Designing a minibinder for a perlucin-like protein

Target, a perlucin-like protein from Branchiostoma: MRQLSTTVDTLKRDLDKERSRTAGLEQRLYEMSKVPVSCPKGYAVFSEICYKAFNTRKTFSGAAAACREDGGTLAMPRDAETNGFLVSLYTSVSDQGNVWFGLHDLREEGSYEWEDGSALGTYNSWGPGEPNNHWDSEDCVHYYPIKSDKWNDAECNCQFCFTCQTVPGRP

Starting binder: GLPAISRKMTDAEILREIKMLNDRSEAALKALASEDGSGMSPAEKEAAYMRLARENRVHFEELERQLQ

Computed backbone of the complex, before any changes:
């Protein structure tokens, strides 16, 4: 039969070790904070977020995975200023086709959410009559340049160009 | 379930998470050492604290990776 006081002493020792480890992390962060942050190569900064438009076609999941390789996600234009920047960004890289960004309703049909899991707020730039997921198979969102760069939903397996976002960091 | 975010974190975000880990560990230690009105048995308290320790370890490893 184990006594509570012996168990408490063991847990106290383990928690004290945890505090030592977190103190070590704080020191590492302090030393690293002396190095200035910047965007990864090829990324442009807007409102303290780094963005890059890719002129390579991928499915939605393939594009998201490519962004994850850079430490980021597909871009999340939560306001008009960011949306306008993203449109000008991919226009400067490519003069064609649809461009994935990080909005979808894959978890629950009709409930759009960003790649970070937050719900779509009040800002949107849907094209006329969109979203129109008539077949329950158009769950991913892209820019539609031919329709004035408005948002459109499409099948996630379509192969489109895409835009990533990440935060400034250190190499 | 909700996917874990694997994006890069800012220095401010990392610092905030480190402080939360420390605060959770301190709160757990205080709760373990004191009587409370929770109605939890000693075994239930131990299980809850062991679960917290596992969660903190996973979280700590992610923060460590962010500082690589």
């Amino acid at each position: 039969m184990r006594q509570l006081s012996t168990t408490v002493d063991t847990l106290k020792r383990d928690l004290d070790k945890e505090r030592s480890r977190t103190a070590g992390l704080e020191q590492r962060l302090y030393e690293m904070s002396k190095v200035p942050v910047s965007c990864p190569k090829g990324y442009a900064v807007f409102s303290e977020i780094c963005y890059k438009a890719f002129n390579t076609r991928k499915t939605f999941s393939g594009a998201a995975a490519a962004c994850r390789e850079d430490g980021g996600t597909l871009a999340m234009p939560r306001d008009a200023e960011t949306n306008g920047f993203l449109v000008s960004l991919y226009t400067s890289v490519s003069d064609q086709g649809n461009v994935w960004f990080g909005l979808h309703d894959l978890r629950e049909e009709g409930s759009y959410e960003w790649e970070d899991g937050s719900a779509l707020g009040t800002y949107n730039s849907w094209g006329p009559g969109e979203p129109n997921n008539h077949w329950d198979s158009e769950d991913c969102v892209h820019y539609y340049p031919i329709k004035s760069d408005k948002w459109n939903d499409a099948e996630c397996n379509c192969q489109f160009c895409f835009t990533c976002q990440t935060v400034p960091g250190r190499p | 379930g909700l996917p874990a975010i694997s994006r890069k974190m800012t220095d401010a975000e990392i610092l905030r998470e480190i402080k939360m880990l420390n605060d959770r560990s301190e709160a757990a230690l205080k709760a373990l050492a004191s009587e409370d009105g929770s109605g939890m048995s000693p075994a239930e308290k131990e299980a809850a604290y062991m679960r917290l320790a596992r969660e903190n370890r996973v979280h700590f490893e992610e923060l460590e990776r962010q500082l690589q």

The binder's two helices lie along a target helix, covering its Leu11, Leu15, Leu25 and Leu29. The binder's opening loop reaches target Gly71 and Val167. All structures and binding outcomes here are computed, not measured. Each design makes substitutions in the parent sequence, the best binder so far.

1. What do L29F, P42K and R57Y do to binding? Binder Leu29 packs against target Leu15, Pro42 grazes target Leu4, and Arg57 has no steady partner. Result: They impair predicted binding. No reliable pose emerges, so contacts cannot show which substitution is responsible.

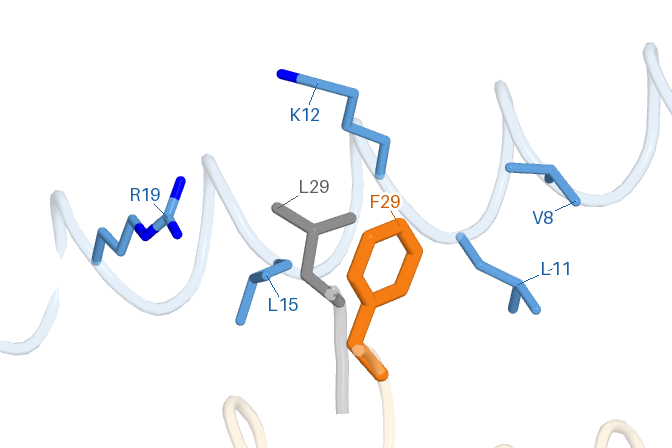
L29F near target Leu11, Lys12 and Leu15, with the old side chain gray, the new one orange and target residues blue. Dashes in these pictures mark polar contacts in a single prediction; the discussion ignores those that don't recur across predictions.

2. Does affinity grow or shrink with D11Q, L15N and L21T? Binder Asp11 and Leu15 touch target Leu29, Asp11 forms a salt bridge with target Arg170, and Leu21 brushes target Thr22. Result: Predicted affinity shrinks sharply, and the pose is uncertain. Losing both a charge pair and hydrophobic cover may be why.

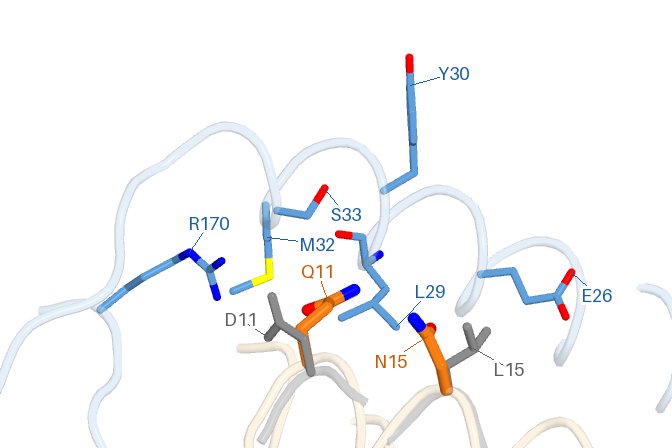
D11Q and L15N, overlaid on the parent's pose, near target Leu29 and Arg170.

3. Does binding rise after K8R and M9L? Binder Lys8 makes a backbone-to-backbone hydrogen bond with target Gly71, and Met9 grazes target Val167. Result: No, predicted binding stays about flat, and neither is kept. Arg8 preserves the bond, which needs no particular side chain, and packs against target Val167; Leu9 remains peripheral.

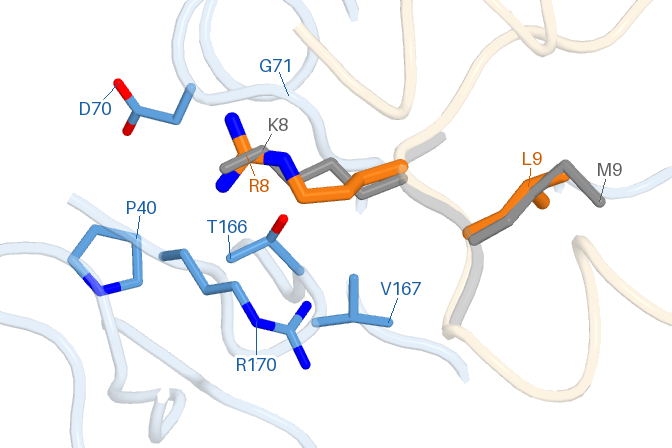
K8R and M9L near target Gly71 and Val167.

4. What follows from N22Q and R57E? Binder Asn22 just reaches target Thr22, while Arg57 lacks a steady contact. Result: Predicted binding is enhanced, and this becomes the parent sequence. The longer Gln22 packs against target Thr22 and hydrogen-bonds to target Glu26. Binder Glu57 and Glu64 both form salt bridges with target Arg21, and binder Asn56 bonds to target Glu18. Better reach and matched charges probably help, though their shares are unknown.

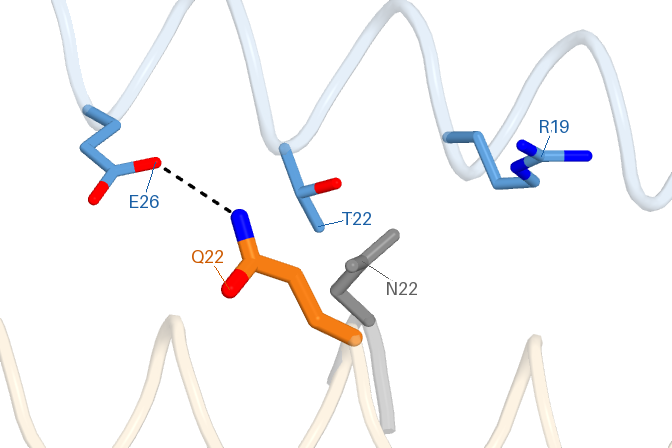
N22Q beside target Thr22 and Glu26.

5. Do D11E, Y49F and L63Y bring stronger binding? Binder Asp11 pairs with target Arg170, Tyr49 rests on target Leu11, and Leu63 on target Leu25. Result: No, predicted binding weakens greatly, with no dependable pose. Glutamate keeps the charge but may be too long, or tyrosine may crowd target Leu25.

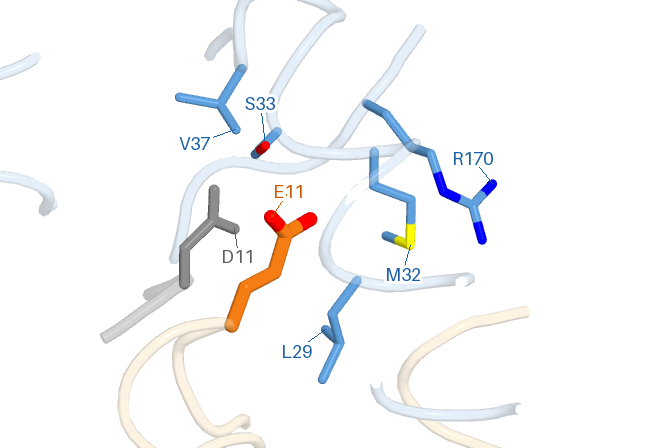
D11E near target Leu29 and Arg170.

6. What is the effect of L2S and Q66T? Binder Leu2 has no regular partner, and Gln66 skims target Met32. Result: Negative, and strongly so in the prediction. The pose becomes uncertain, which these sparse contacts do not explain.

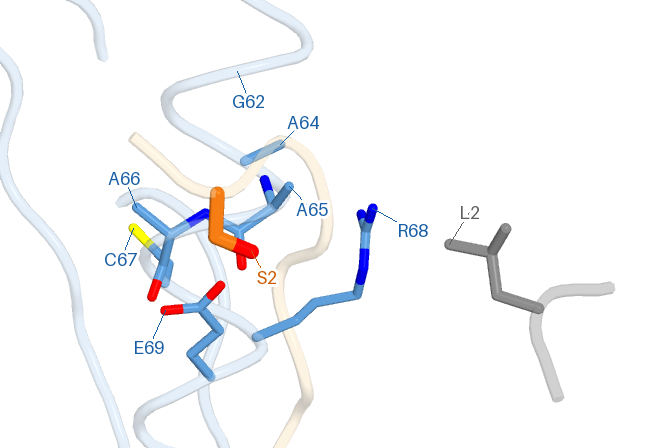
L2S, overlaid on the parent's pose, near target Arg68 and Glu69.

7. How do E46M and L67M affect binding? Binder Glu46 lies against target Thr7, and Leu67 against target Leu25, Leu29 and Met32. Result: They severely impair predicted binding and leave the placement unresolved. Branched leucine may fit that hydrophobic patch better than flexible methionine, but the lost glutamate could also matter.

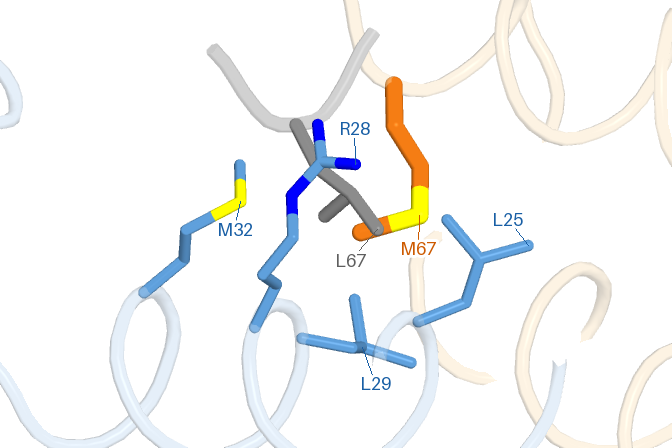
L67M among target Leu25, Leu29 and Met32.

8. Is affinity gained or lost with I18E and E46Q? Binder Ile18 packs against target Leu25 and Glu26, and Glu46 against target Thr7. Result: Much predicted affinity is lost, along with a credible pose. Glu18 would put a negative charge beside a leucine and another glutamate, a likely penalty, although E46Q may contribute.

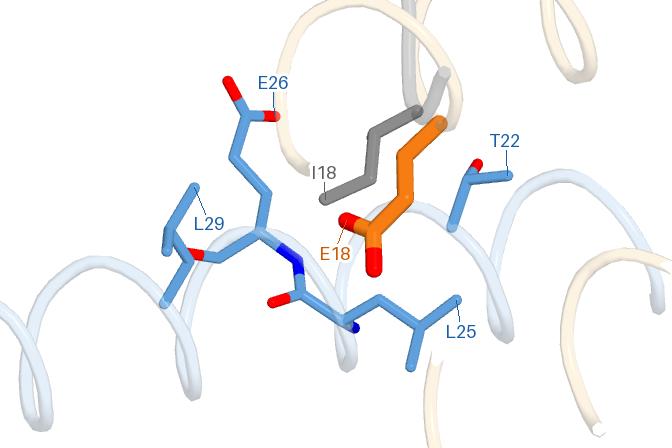
I18E, overlaid on the parent's pose, near target Leu25 and Glu26.

9. Does binding rise with R7E, T10S and Q22N? Binder Arg7 touches target Gly72 and Thr73, Thr10 touches target Val167, and Gln22 bonds to target Glu26. Result: No, predicted binding falls steeply, without a trustworthy pose. Earlier designs dock with Asn22, so the loop substitutions, especially the charge reversal, draw suspicion.

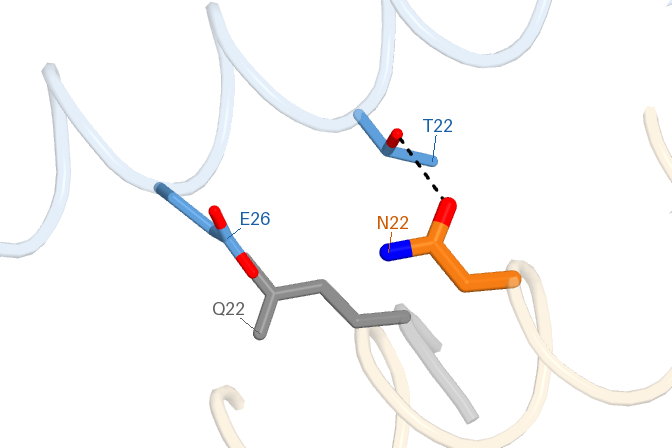
Q22N beside target Thr22 and Glu26.

10. What comes of Y49F and F60Y? Binder Tyr49 contacts target Leu11, while Phe60 covers target Glu18, Arg21, Thr22 and Leu25. Result: Predicted binding is essentially unaltered, and the parent sequence stays. Both rings keep their partners, and Phe49 also touches target Asp14. The rings seem to matter more than the hydroxyls, which points toward D11E or L63Y in design 5.

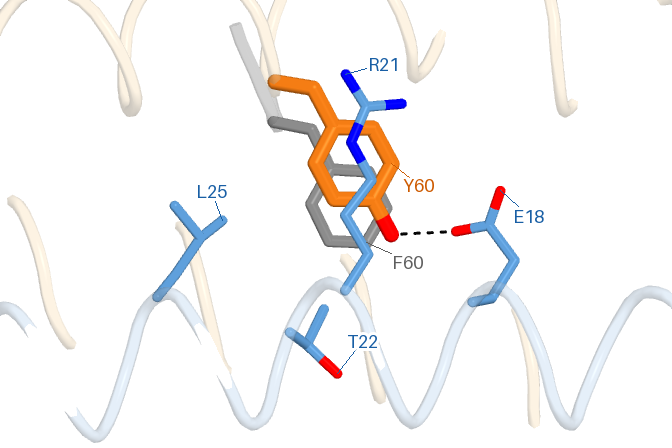
F60Y against target Glu18, Arg21, Thr22 and Leu25.

11. Do K8R, T10S and L29F strengthen binding? Binder Lys8 bonds to target Gly71, Thr10 touches target Val167, and Leu29 meets target Lys12, Leu15 and Arg19. Result: Yes, stronger binding is predicted, and all three are carried forward. Arg8 keeps the backbone bond and packs against target Val167 and Gly169, while Ser10 loosens its contact. Phe29 covers target Leu11, Lys12 and Leu15, and binder Glu26 pairs with target Arg19. The larger ring may bury more hydrophobic surface, but L29F also appears in the weaker design 1, so context matters.

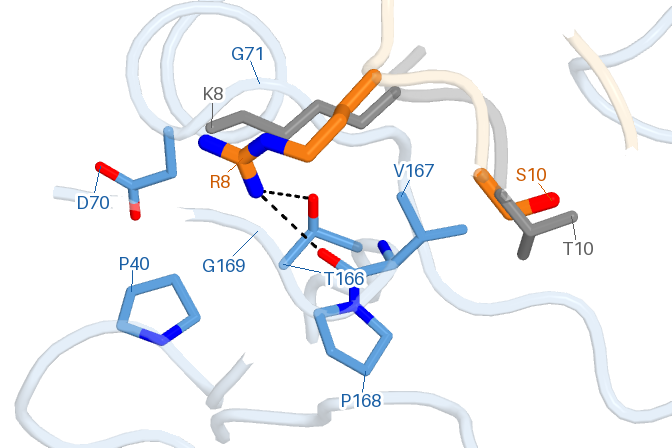
K8R and T10S near target Gly71, Val167 and Gly169.

12. What effect do G1S, L15K and N56Q have? Binder Gly1 has no steady contact, Leu15 touches target Leu29, and Asn56 hydrogen-bonds to target Glu18. Result: Neutral, by prediction, so none is adopted. Gln56 keeps the bond, and Lys15 still touches target Leu29, presumably through its long carbon chain. Binder Lys19 loses its salt bridge to target Glu26.

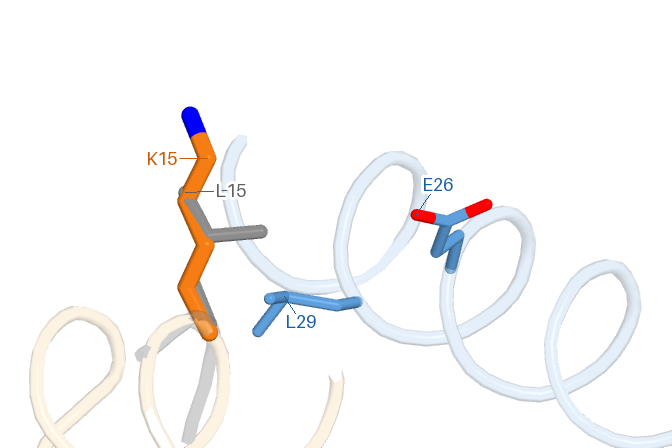
L15K near target Glu26 and Leu29.

13. What do D11W, P42M and Y49N do to binding? Binder Asp11 pairs with target Arg170, Pro42 grazes target Leu4, and Tyr49 lies on target Leu11 and Asp14. Result: They greatly impair predicted binding. Trp11 spreads over target Leu29, Met32 and Ser33, Met42 touches target Leu4 and Thr7, and Asn49 bonds to target Asp14. These additions apparently cannot offset losing the salt bridge, the tyrosine ring or proline's rigidity.

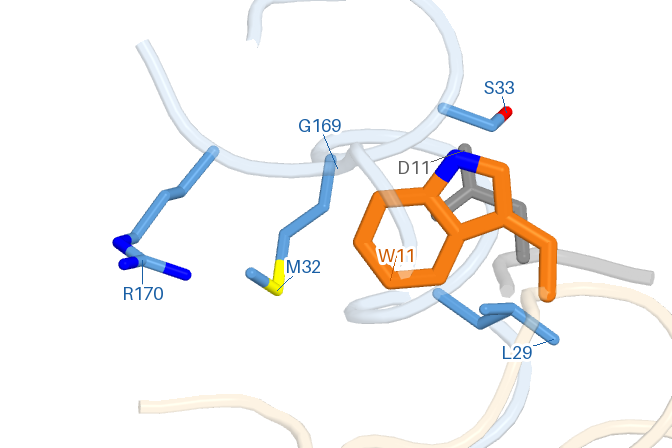
D11W near target Leu29, Met32, Ser33 and Arg170.

14. Do L15K and A33L gain or lose affinity? Binder Leu15 rests on target Leu29, and Ala33 hardly reaches target Val8. Result: Neither; predicted affinity is roughly conserved, and the parent sequence stands. Leu33 packs against target Val8 and Lys15 against target Leu29, but binder Lys19 again loses target Glu26. Small gains and losses may cancel.

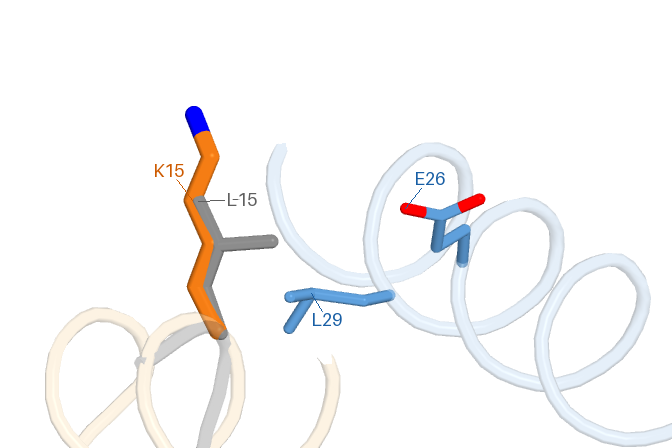
L15K beside target Glu26 and Leu29.

15. Does binding rise after P42I, N56Y and E64Y? Binder Pro42 brushes target Leu4, Asn56 bonds to target Glu18, and Glu64 pairs with target Arg21. Result: No, predicted binding falls heavily, and no convincing pose remains. Bulky rings may disrupt both polar pairings, though every design replacing Pro42 has also fared worse.

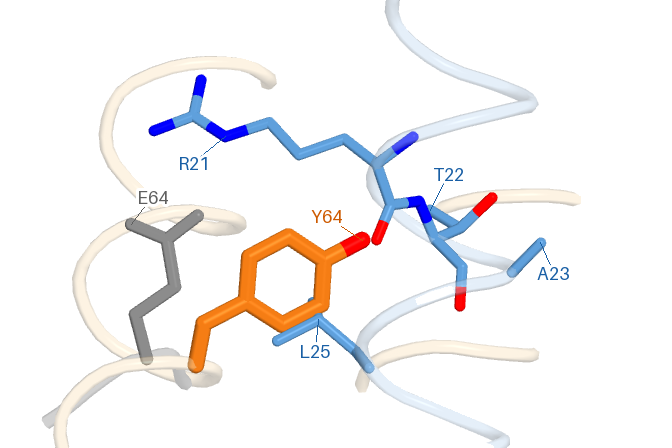
E64Y, overlaid on the parent's pose, near target Arg21 and Leu25.

16. What is the consequence of S10M and D11T? Binder Ser10 skims target Val167, while Asp11 touches target Leu29 and pairs with target Arg170. Result: Predicted binding is much reduced, and the pose is doubtful. Threonine cannot form the salt bridge, a plausible cause, although Met10 could also disturb the loop.

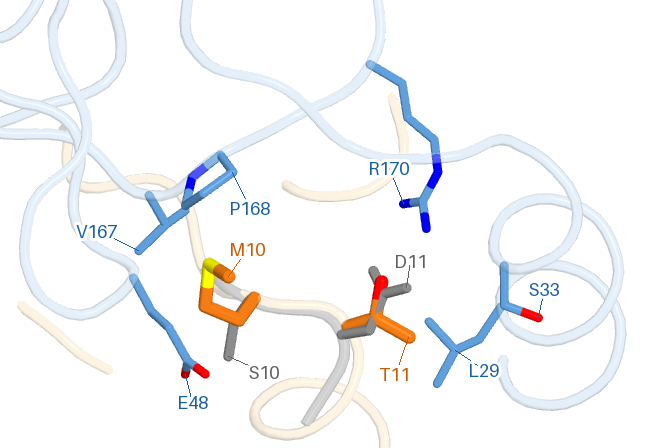
D11T and S10M, overlaid on the parent's pose, near target Val167 and Arg170.

17. Do M9L, A33L and N56Q bring stronger binding? Binder Met9 and Ala33 graze target Val167 and Val8 respectively, and Asn56 bonds to target Glu18. Result: Yes, predicted binding strengthens, making this the parent sequence. Those contacts hardly change, while binder Glu64 gains packing against target Leu25. Each substitution appeared earlier in a neutral design, and the contacts do not clearly explain their joint benefit.

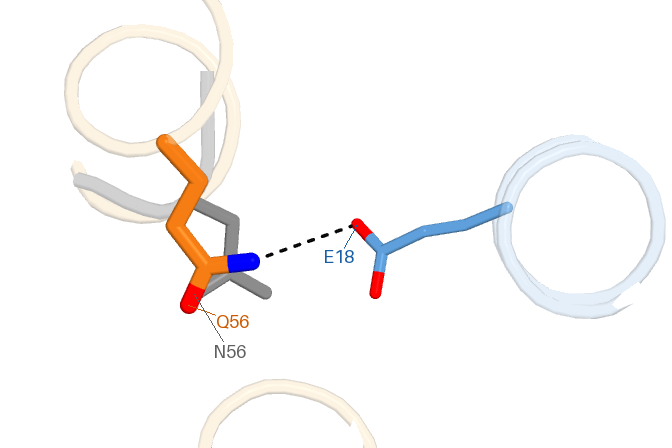
N56Q beside target Glu18.

18. What verdict describes the effect of Q22A, E64K and L67R? Binder Gln22 bonds to target Thr22 and Glu26, Glu64 pairs with target Arg21, and Leu67 covers target Leu25, Leu29 and Met32. Result: Negative, by a wide predicted margin, with no settled pose. Alanine removes hydrogen bonds, and the new positive charges probably clash with target Arg21 and Arg28.

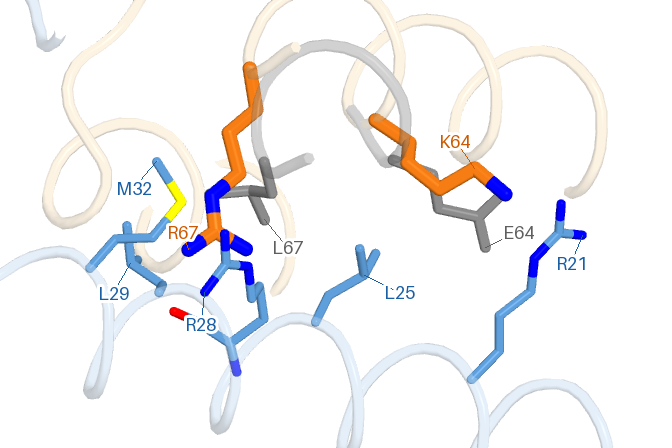
L67R and E64K, overlaid on the parent's pose, near target Arg21, Arg28 and Leu29.

The best overall is design 17, which carries K8R, M9L, T10S, N22Q, L29F, A33L, N56Q and R57E. It has a confidently modelled interface and is predicted to bind far better than the start.

Final binder: GLPAISRRLSDAEILREIKMLQDRSEAAFKALLSEDGSGMSPAEKEAAYMRLAREQEVHFEELERQLQ

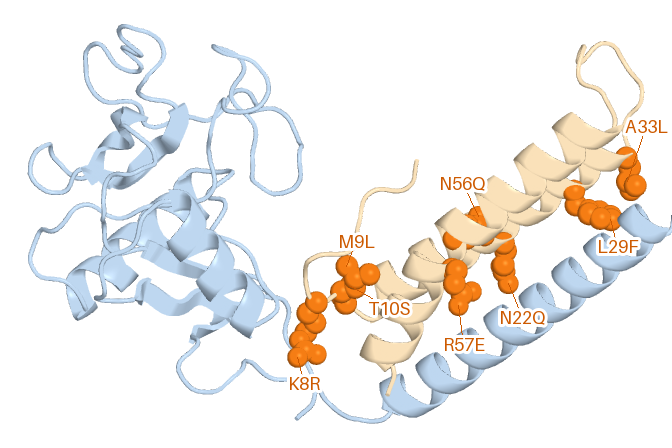
The final complex, with the target pale blue, the binder pale orange and side chains that differ from the start as orange spheres.

The predictions favor a hydrophobic face along the target helix. Binder Ile14, Leu15, Ile18 and Leu67 cover the patch around target Leu25 and Leu29, while aromatic rings at binder positions 29, 49 and 60 lie on target Leu11, Leu15 and Leu25. Around this face, they favor matched polar partners: binder Asp11 for target Arg170, Glu57 and Glu64 for target Arg21, Glu26 for target Arg19, Gln22 for target Thr22 and Glu26, and an amide at 56 for target Glu18. In the binder's loop, Arg7 touches target Gly72 and Thr73, and the backbone of residue 8 bonds to target Gly71.

The predictions argue against replacing binder Asp11, Pro42, Glu46, Glu64 or Leu67, putting charge at position 18, or reversing it at position 7. Because every design combines substitutions, these warnings are inferences rather than isolated effects.